Q: What is the target?

A: It is the FMN-dependent NADH-azoreductase of Streptomyces niveus.

Q: Here is its sequence: MSSAYATLGRRVERRGTVPPAEVAALAENDAERREWALTLPLIKELLAADTVLIGVPMYNFSIPAALKAWIDRLTFPGAYVDPDTGSSLLRDTRVVVVTARGGGYGPGTPREAYDFQTPYLRTYFDELGVAEKNLCCTHAEMTRSGDVPALAGFQEMAVHSLAAARTAMTDLATSAHRR

And here is the starting minibinder, 65 residues long: MVIYVSARYRFSERDGDVSLDITVRLFVDPDDPEADRILRDLARRALRVAREAVREENRRRRRRR

Backbone model:
Amino acid sequence: MSSAYATLGRRVERRGTVPPAEVAALAENDAERREWALTLPLIKELLAADTVLIGVPMYNFSIPAALKAWIDRLTFPGAYVDPDTGSSLLRDTRVVVVTARGGGYGPGTPREAYDFQTPYLRTYFDELGVAEKNLCCTHAEMTRSGDVPALAGFQEMAVHSLAAARTAMTDLATSAHRR
Amino acid sequence: MVIYVSARYRFSERDGDVSLDITVRLFVDPDDPEADRILRDLARRALRVAREAVREENRRRRRRR
Repeated sequence: MSSAYATLGRRVERRGTVPPAEVAALAENDAERREWALTLPLIKELLAADTVLIGVPMYNFSIPAALKAWIDRLTFPGAYVDPDTGSSLLRDTRVVVVTARGGGYGPGTPREAYDFQTPYLRTYFDELGVAEKNLCCTHAEMTRSGDVPALAGFQEMAVHSLAAARTAMTDLATSAHRR
Repeated sequence: MVIYVSARYRFSERDGDVSLDITVRLFVDPDDPEADRILRDLARRALRVAREAVREENRRRRRRR
């Protein structure tokens, strides 16, 4: 993230809760206008969605750099707060994360404690204002080239991950939540 | 290098009361085609579930009219 992004963000934050549509008027130079032009569409995409489905591999025990870059761009002061009520604009938004990862991270495996991706994403979306009941992180364990023989549970784990995603989508579609 | 693709899906029916907007963002690695295949397959399956759930809820509401 550039210094212009951070400077614009601090200016916006000093003004209190500024709706994203009004932020462009607070940009004071071309660098800030450019940073905002890159940021606003991503914020709008998130605010417009009933559900955000994120598919991501796990590399090096955590999220890939491209996902972190998206997160950093989205994380703009006041973007997800209703200026009239102070409530989260994402309180009814569902986020479903589907992770593809190498085997050995599931419950009861030697590497269970090494999944830093799931707790990071749960913390991030909670802080962004997504209600805990609306966040689902599911995993598909996978074998590269089929040369990992400890896959007795792989098919079951993949079915479980898909079932969790299916349940989240079904709950959203049958709920009376207003949007 | 991991890149992303993004797509937005709206599931609705012309005379149905329920619709659903889903934004899909897949982080894919051209050098890891197995992860890419699995993630695309899971996303596709989740979208099919969403579409059917919208259709079923609209059918349910029509029966109550």

Where does it sit?

A: The binder's second strand pairs with the target's backbone from D50 to G55, and its helix rests against target V98 and M142. All structures and outcomes here are computed rather than measured, with each mutation's effect inferred from a predicted interface.

Q: How would L39→W + A43→L + A46→I change the binder's engagement with the target?

A: It weakens predicted engagement. Binder L39 nestles against target G55, V56 and V98 to A100. The new design docks differently, with W39 on target A158 and L162, L43 grazing A158, and I46 on L53, G55 and V98. The added bulk may not fit the original arrangement.

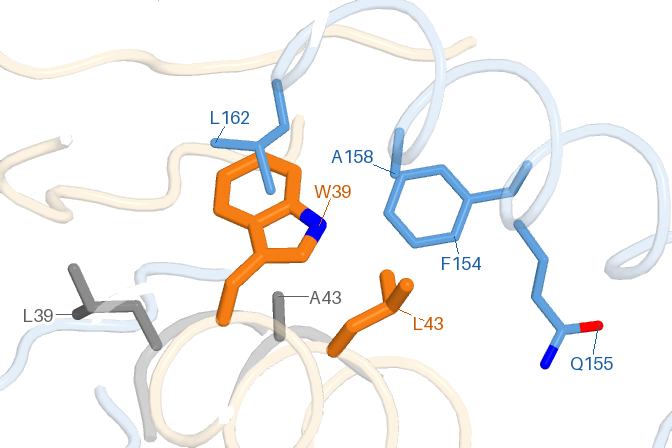
L39→W + A43→L near target F154, A158 and L162, with old side chains gray, new ones orange and target residues blue. Each close-up shows one of several predicted models, with close polar atoms joined by dashes; the text counts only contacts that most of the models share.

Q: How would binding shift with V24→F?

A: It would likely weaken. Both side chains lie against target L53, but the binder adopts another pose, perhaps to accommodate the ring.

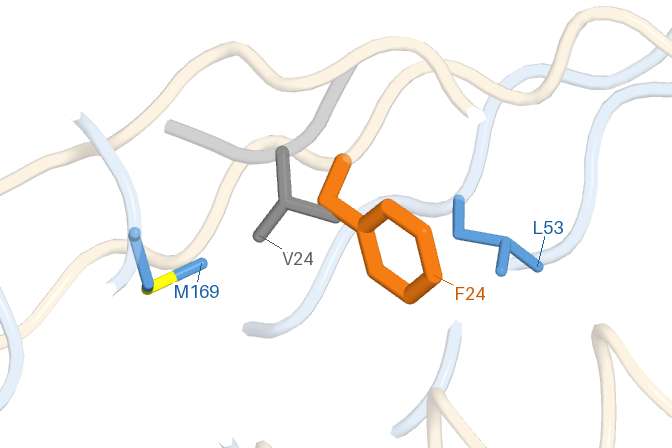
V24→F beside target L53 and M169.

Q: Is F27→M + D29→E + L39→Y likely to harm binding?

A: Yes, the predicted loss is large. In the parent sequence, F27 sits among target I54, V56, A66, L67 and W70, D29 hydrogen-bonds to target Y59, and L39 covers the target's strands. With all three replaced, the binder cannot be placed reliably, and no single mutation can be blamed.

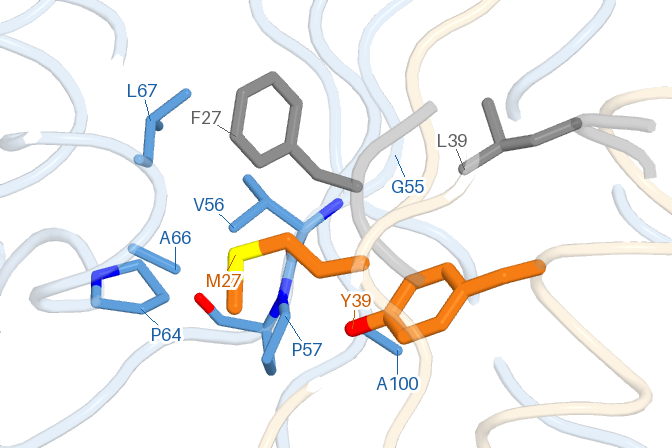
F27→M + L39→Y with target V56, A66, L67 and A100.

Q: What would V2→L do to engagement?

A: It weakens it in the prediction. Binder V2 touches target Y59, P64 and A66, whereas leucine misses Y59, suggesting a poorer fit for the longer side chain.

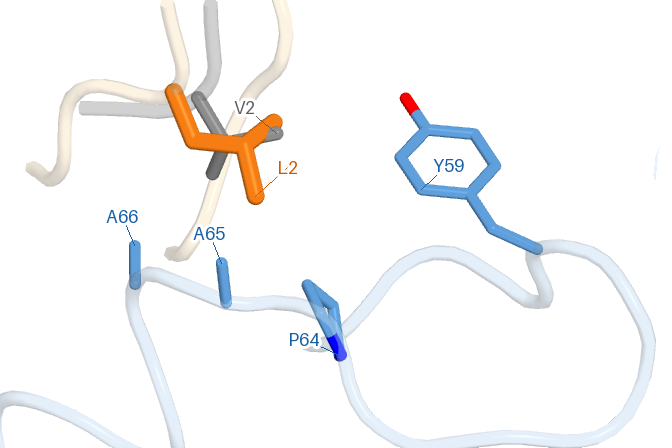
V2→L near target Y59, P64 and A66.

Q: How would binding shift if the binder took on R45→Q?

A: It would probably strengthen, and this becomes the parent sequence. On the binder's helix, R45 has no stable partner, while the shorter, neutral glutamine meets target F154. The pose also shifts, adding contacts from binder D29 and D32 to target Y59 and losing some from binder V2 and S6, so the benefit may be indirect.

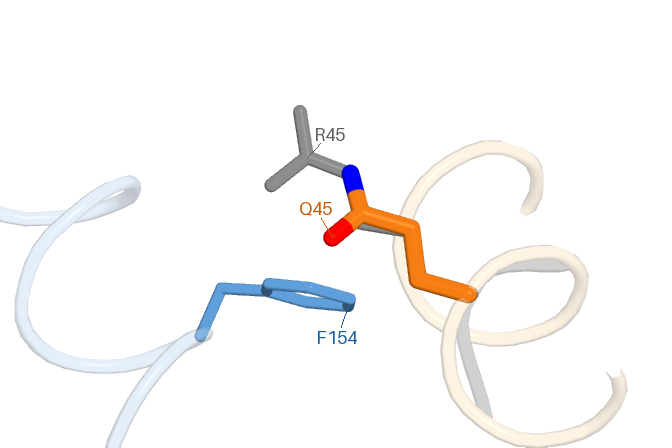
R45→Q beside target F154.

Q: Is I22→V likely to be harmful?

A: Yes, likely very harmful. This strand position keeps its contact with target T51 and adds L53 as the binder moves. Those contacts don't explain so large a drop.

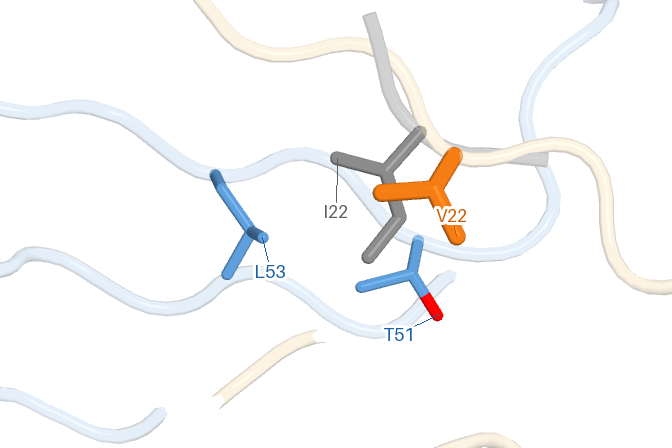
I22→V with target T51 and L53.

Q: How would E34→Q change engagement?

A: Modelled engagement weakens. Binder E34, on the helix, has no lasting contact in the parent sequence, and glutamine only brushes target G103. The binder docks differently, for no evident reason.

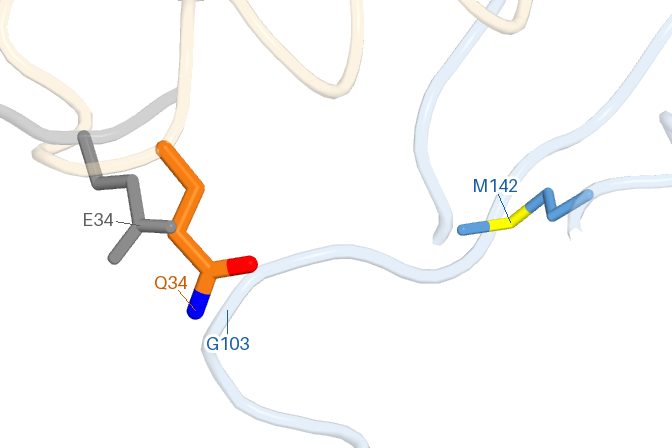
E34→Q near target G103 and M142.

Q: How would binding respond to D21→R + I22→V + A46→Y?

A: It would probably strengthen, so all three carry forward. Binder D21 sits near the negative target D50, and arginine turns that repulsion into a salt bridge while preserving the backbone pairing. V22 stays on target T51. Where binder A46 hardly reaches the target, tyrosine spans its T51, L53, V96, M169, L172 and A173, a largely hydrophobic patch between sheet and helix. Binder D41 also gains a salt bridge to target R166. Since I22→V alone fares badly, the benefit plausibly comes from one or both of its companions.

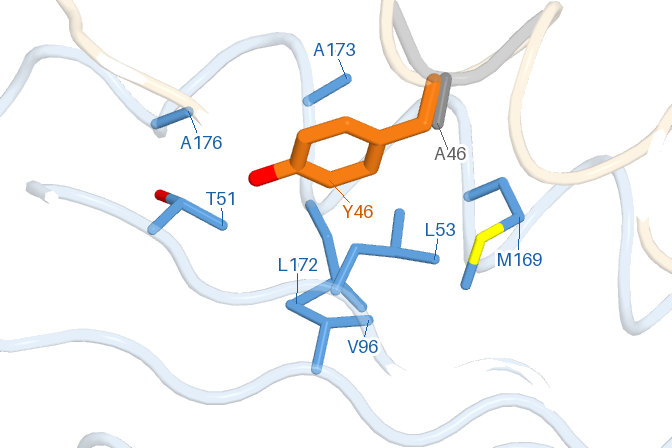
A46→Y among target L53, V96, M169 and L172.

Q: Is S19→P likely to hurt binding?

A: No, it is likely beneficial, and it joins the parent sequence. Serine in this binder loop skims target D50, and proline skims D50 and H177. Elsewhere, binder R8 gains a salt bridge to target E45, while binder L20 leaves target D50. Proline may help by stiffening the loop before the pairing strand.

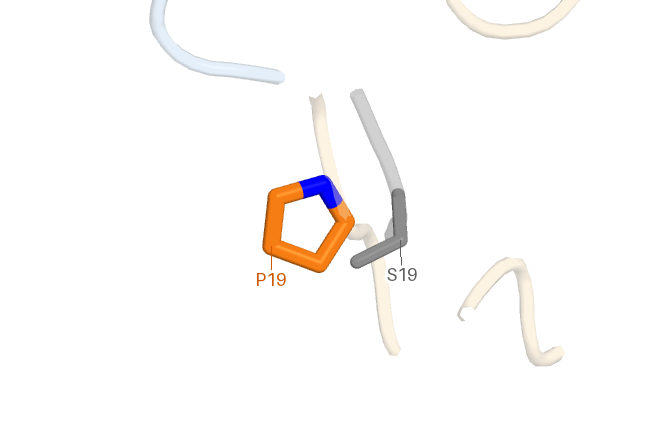
S19→P in the binder.

Q: How would V28→L + D29→P + L39→Y alter engagement?

A: It is predicted to weaken it. Binder Y39 adds hydrogen bonds to the backbone of target V56 and A100, but position 28 loses target P57. Proline, which has no backbone NH, also gives up the hydrogen bond to target Y59. These losses may outweigh the gains.

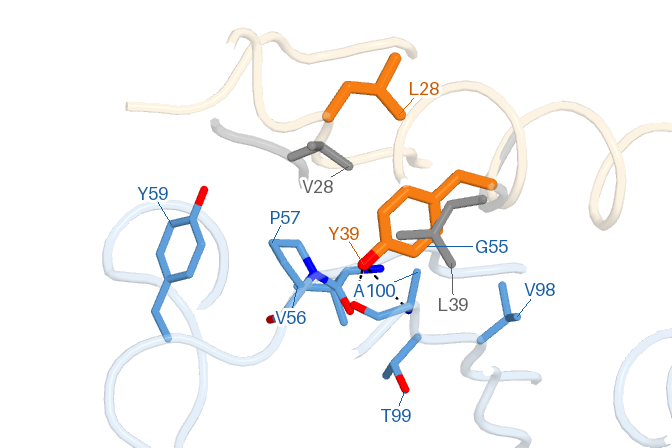
V28→L + L39→Y near target V56, P57, Y59 and A100.

Q: How would binding shift with P19→M + A50→D + E57→R?

A: It would likely weaken. Binder M19 only grazes target D50. On the binder's helix, position 50 trades packing against target A173 for a hydrogen bond to H177, and position 57 loses its own contact with H177. Both the new charge at a nonpolar contact and the loss of proline could contribute.

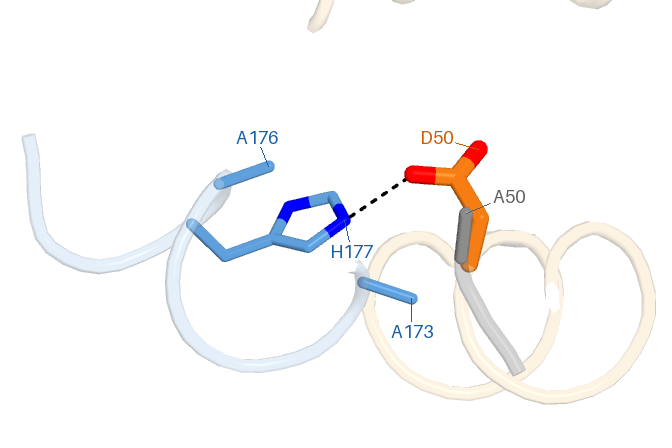
A50→D beside target A173, A176 and H177.

Q: Is E34→V likely to be harmful?

A: No, likely neutral, and it is not kept. Glutamate just reaches target T143, and valine lightly touches T143 and D147, so little seems to be at stake in this pose.

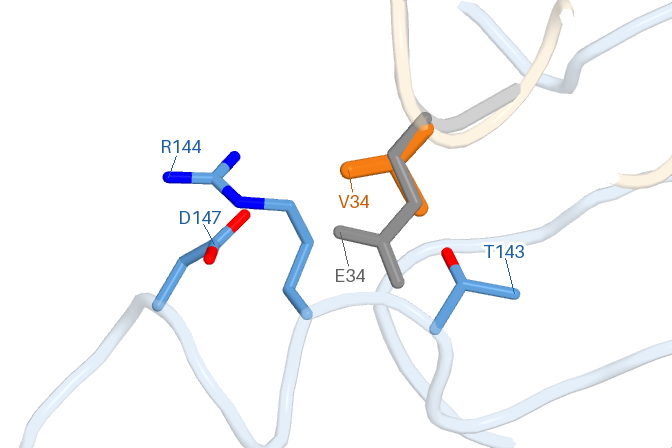
E34→V near target T143, R144 and D147.

Q: How would I38→T + L42→M + R61→K change engagement?

A: Predicted engagement stays about the same, and the parent sequence stands. Along the binder's helix, position 38 comes off target T143, and position 42 keeps target L162 and A165 but loses V98, R166 and M169. Position 61 drops a faint contact with target R179. The contacts don't show why this costs so little.

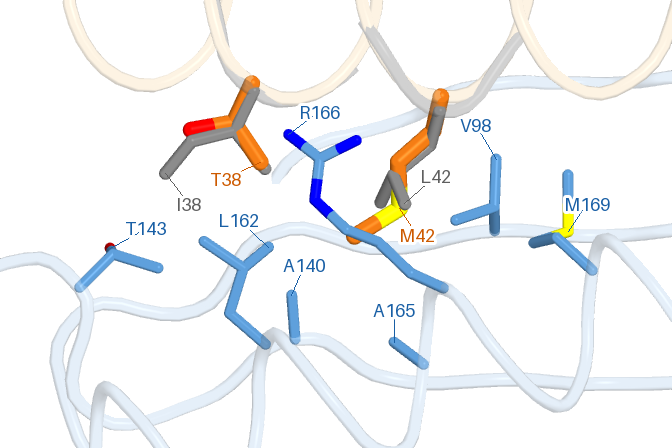
I38→T + L42→M with target V98, T143, L162 and M169.

Q: Which way would binding move with R8→K + F27→L + D41→E?

A: It would likely weaken. Binder K8 touches target E45 without arginine's salt bridge, and L27 exchanges target I54 and W70 for V56 and P64. Binder E41 preserves the bridge to target R166, making the lost ring and the lost E45 pairing the likelier causes.

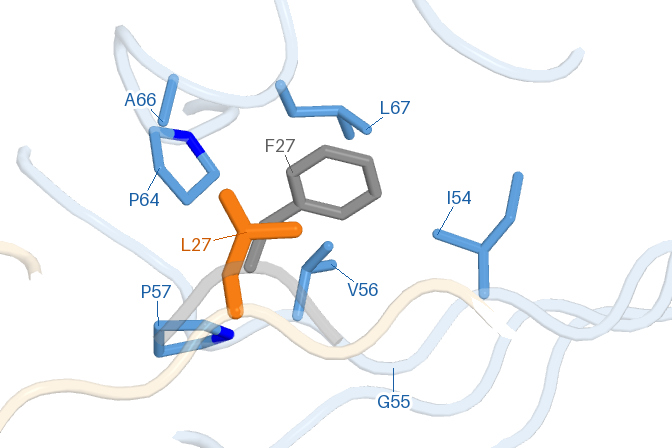
F27→L among target I54, V56, A66 and L67.

Q: Would S6→R be expected to harm binding?

A: Yes, it is likely harmful. Neither residue, on the binder's first strand, holds a target contact. Binder I3, L26 and L39 each lose some packing, so the effect may be indirect.

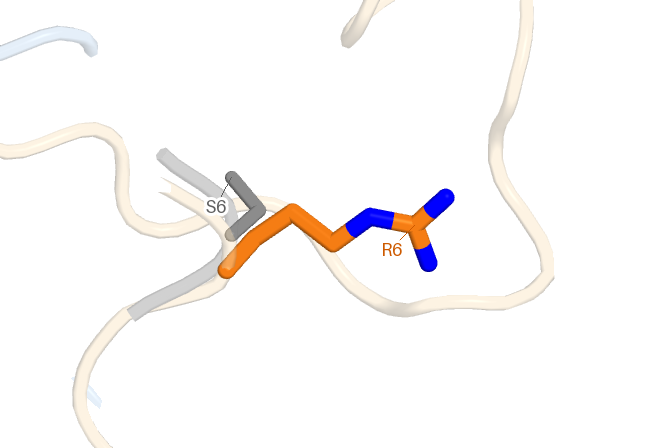
S6→R in the binder.

Q: What would V49→Y do to engagement?

A: It weakens computed engagement. Valine on the binder's helix lies against target T170 and A173, but tyrosine keeps only T170, and binder V18 and L20 lose target H177 and A176. The ring may be too large where the helices meet.

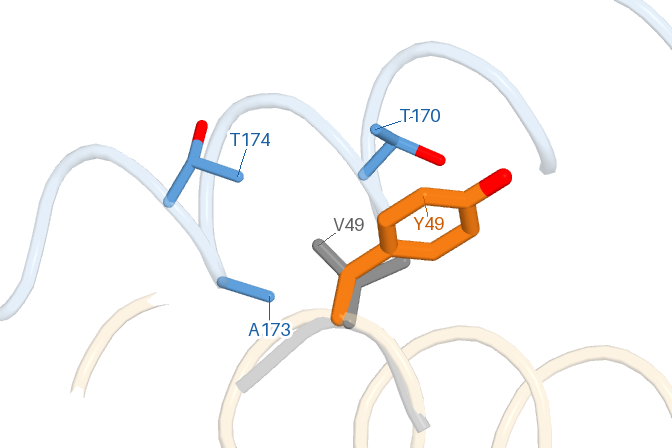
V49→Y beside target T170, A173 and T174.

Q: How would binding shift with Y4→M + D15→P + R25→V?

A: It would probably strengthen, and all three are kept. Binder Y4 scarcely meets target A66, whereas methionine settles on target W70. Binder V25 retains the backbone bonds to target L53 and G55 but gives up arginine's contact with W70 and salt bridge to E45. Loop position 15 has no firm contact either way. Binder V2 gains packing as I3 loses it. Flexible, nonpolar methionine may suit the tryptophan better than arginine does, though no design isolates that.

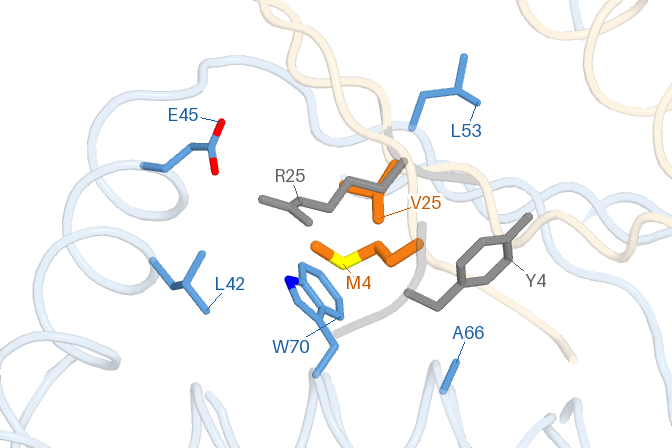
Y4→M + R25→V near target E45, L53, A66 and W70.

Q: Which design is best overall?

A: That last one, predicted to bind far better than the start. It carries Y4→M + D15→P + S19→P + D21→R + I22→V + R25→V + R45→Q + A46→Y.

Its sequence is: MVIMVSARYRFSERPGDVPLRVTVVLFVDPDDPEADRILRDLARQYLRVAREAVREENRRRRRRR

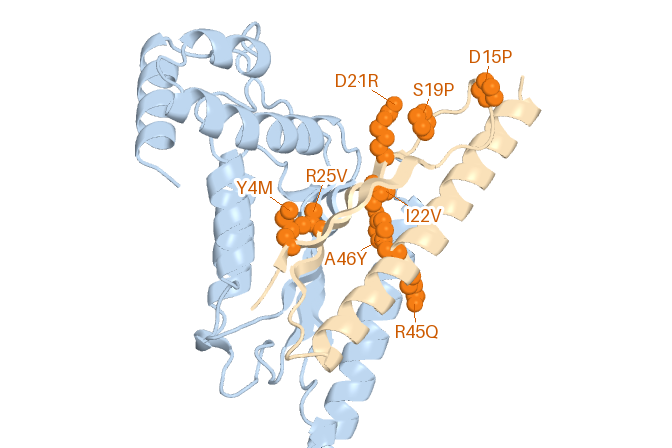
The final complex, with the target pale blue, the binder pale orange and the mutated side chains as orange spheres.

Q: What does this target want from a binder?

A: The predictions favor a strand at binder positions 21 to 27 that pairs with the target's backbone, flanked by hydrophobic packing. On one side, aromatic F27 and nonpolar M4 meet target W70, while compact V2 and hydrogen-bonding D29 meet target Y59. On the other, the binder's helix offers leucine at 39, a nonpolar side chain at 42, neutral glutamine at 45, a large aromatic at 46, and small nonpolar residues at 49 and 50.

They also lean toward complementary charges, with binder R8 facing target E45 and no acid at binder 21 near target D50, although R21's salt bridge is absent from the final model. They disfavor extra bulk at binder 2, 24 and 49, and arginine at 6. Designs that remove the ring at 27, replace D29 or put an aromatic at 39 also fare worse, though that evidence comes only from combined mutations.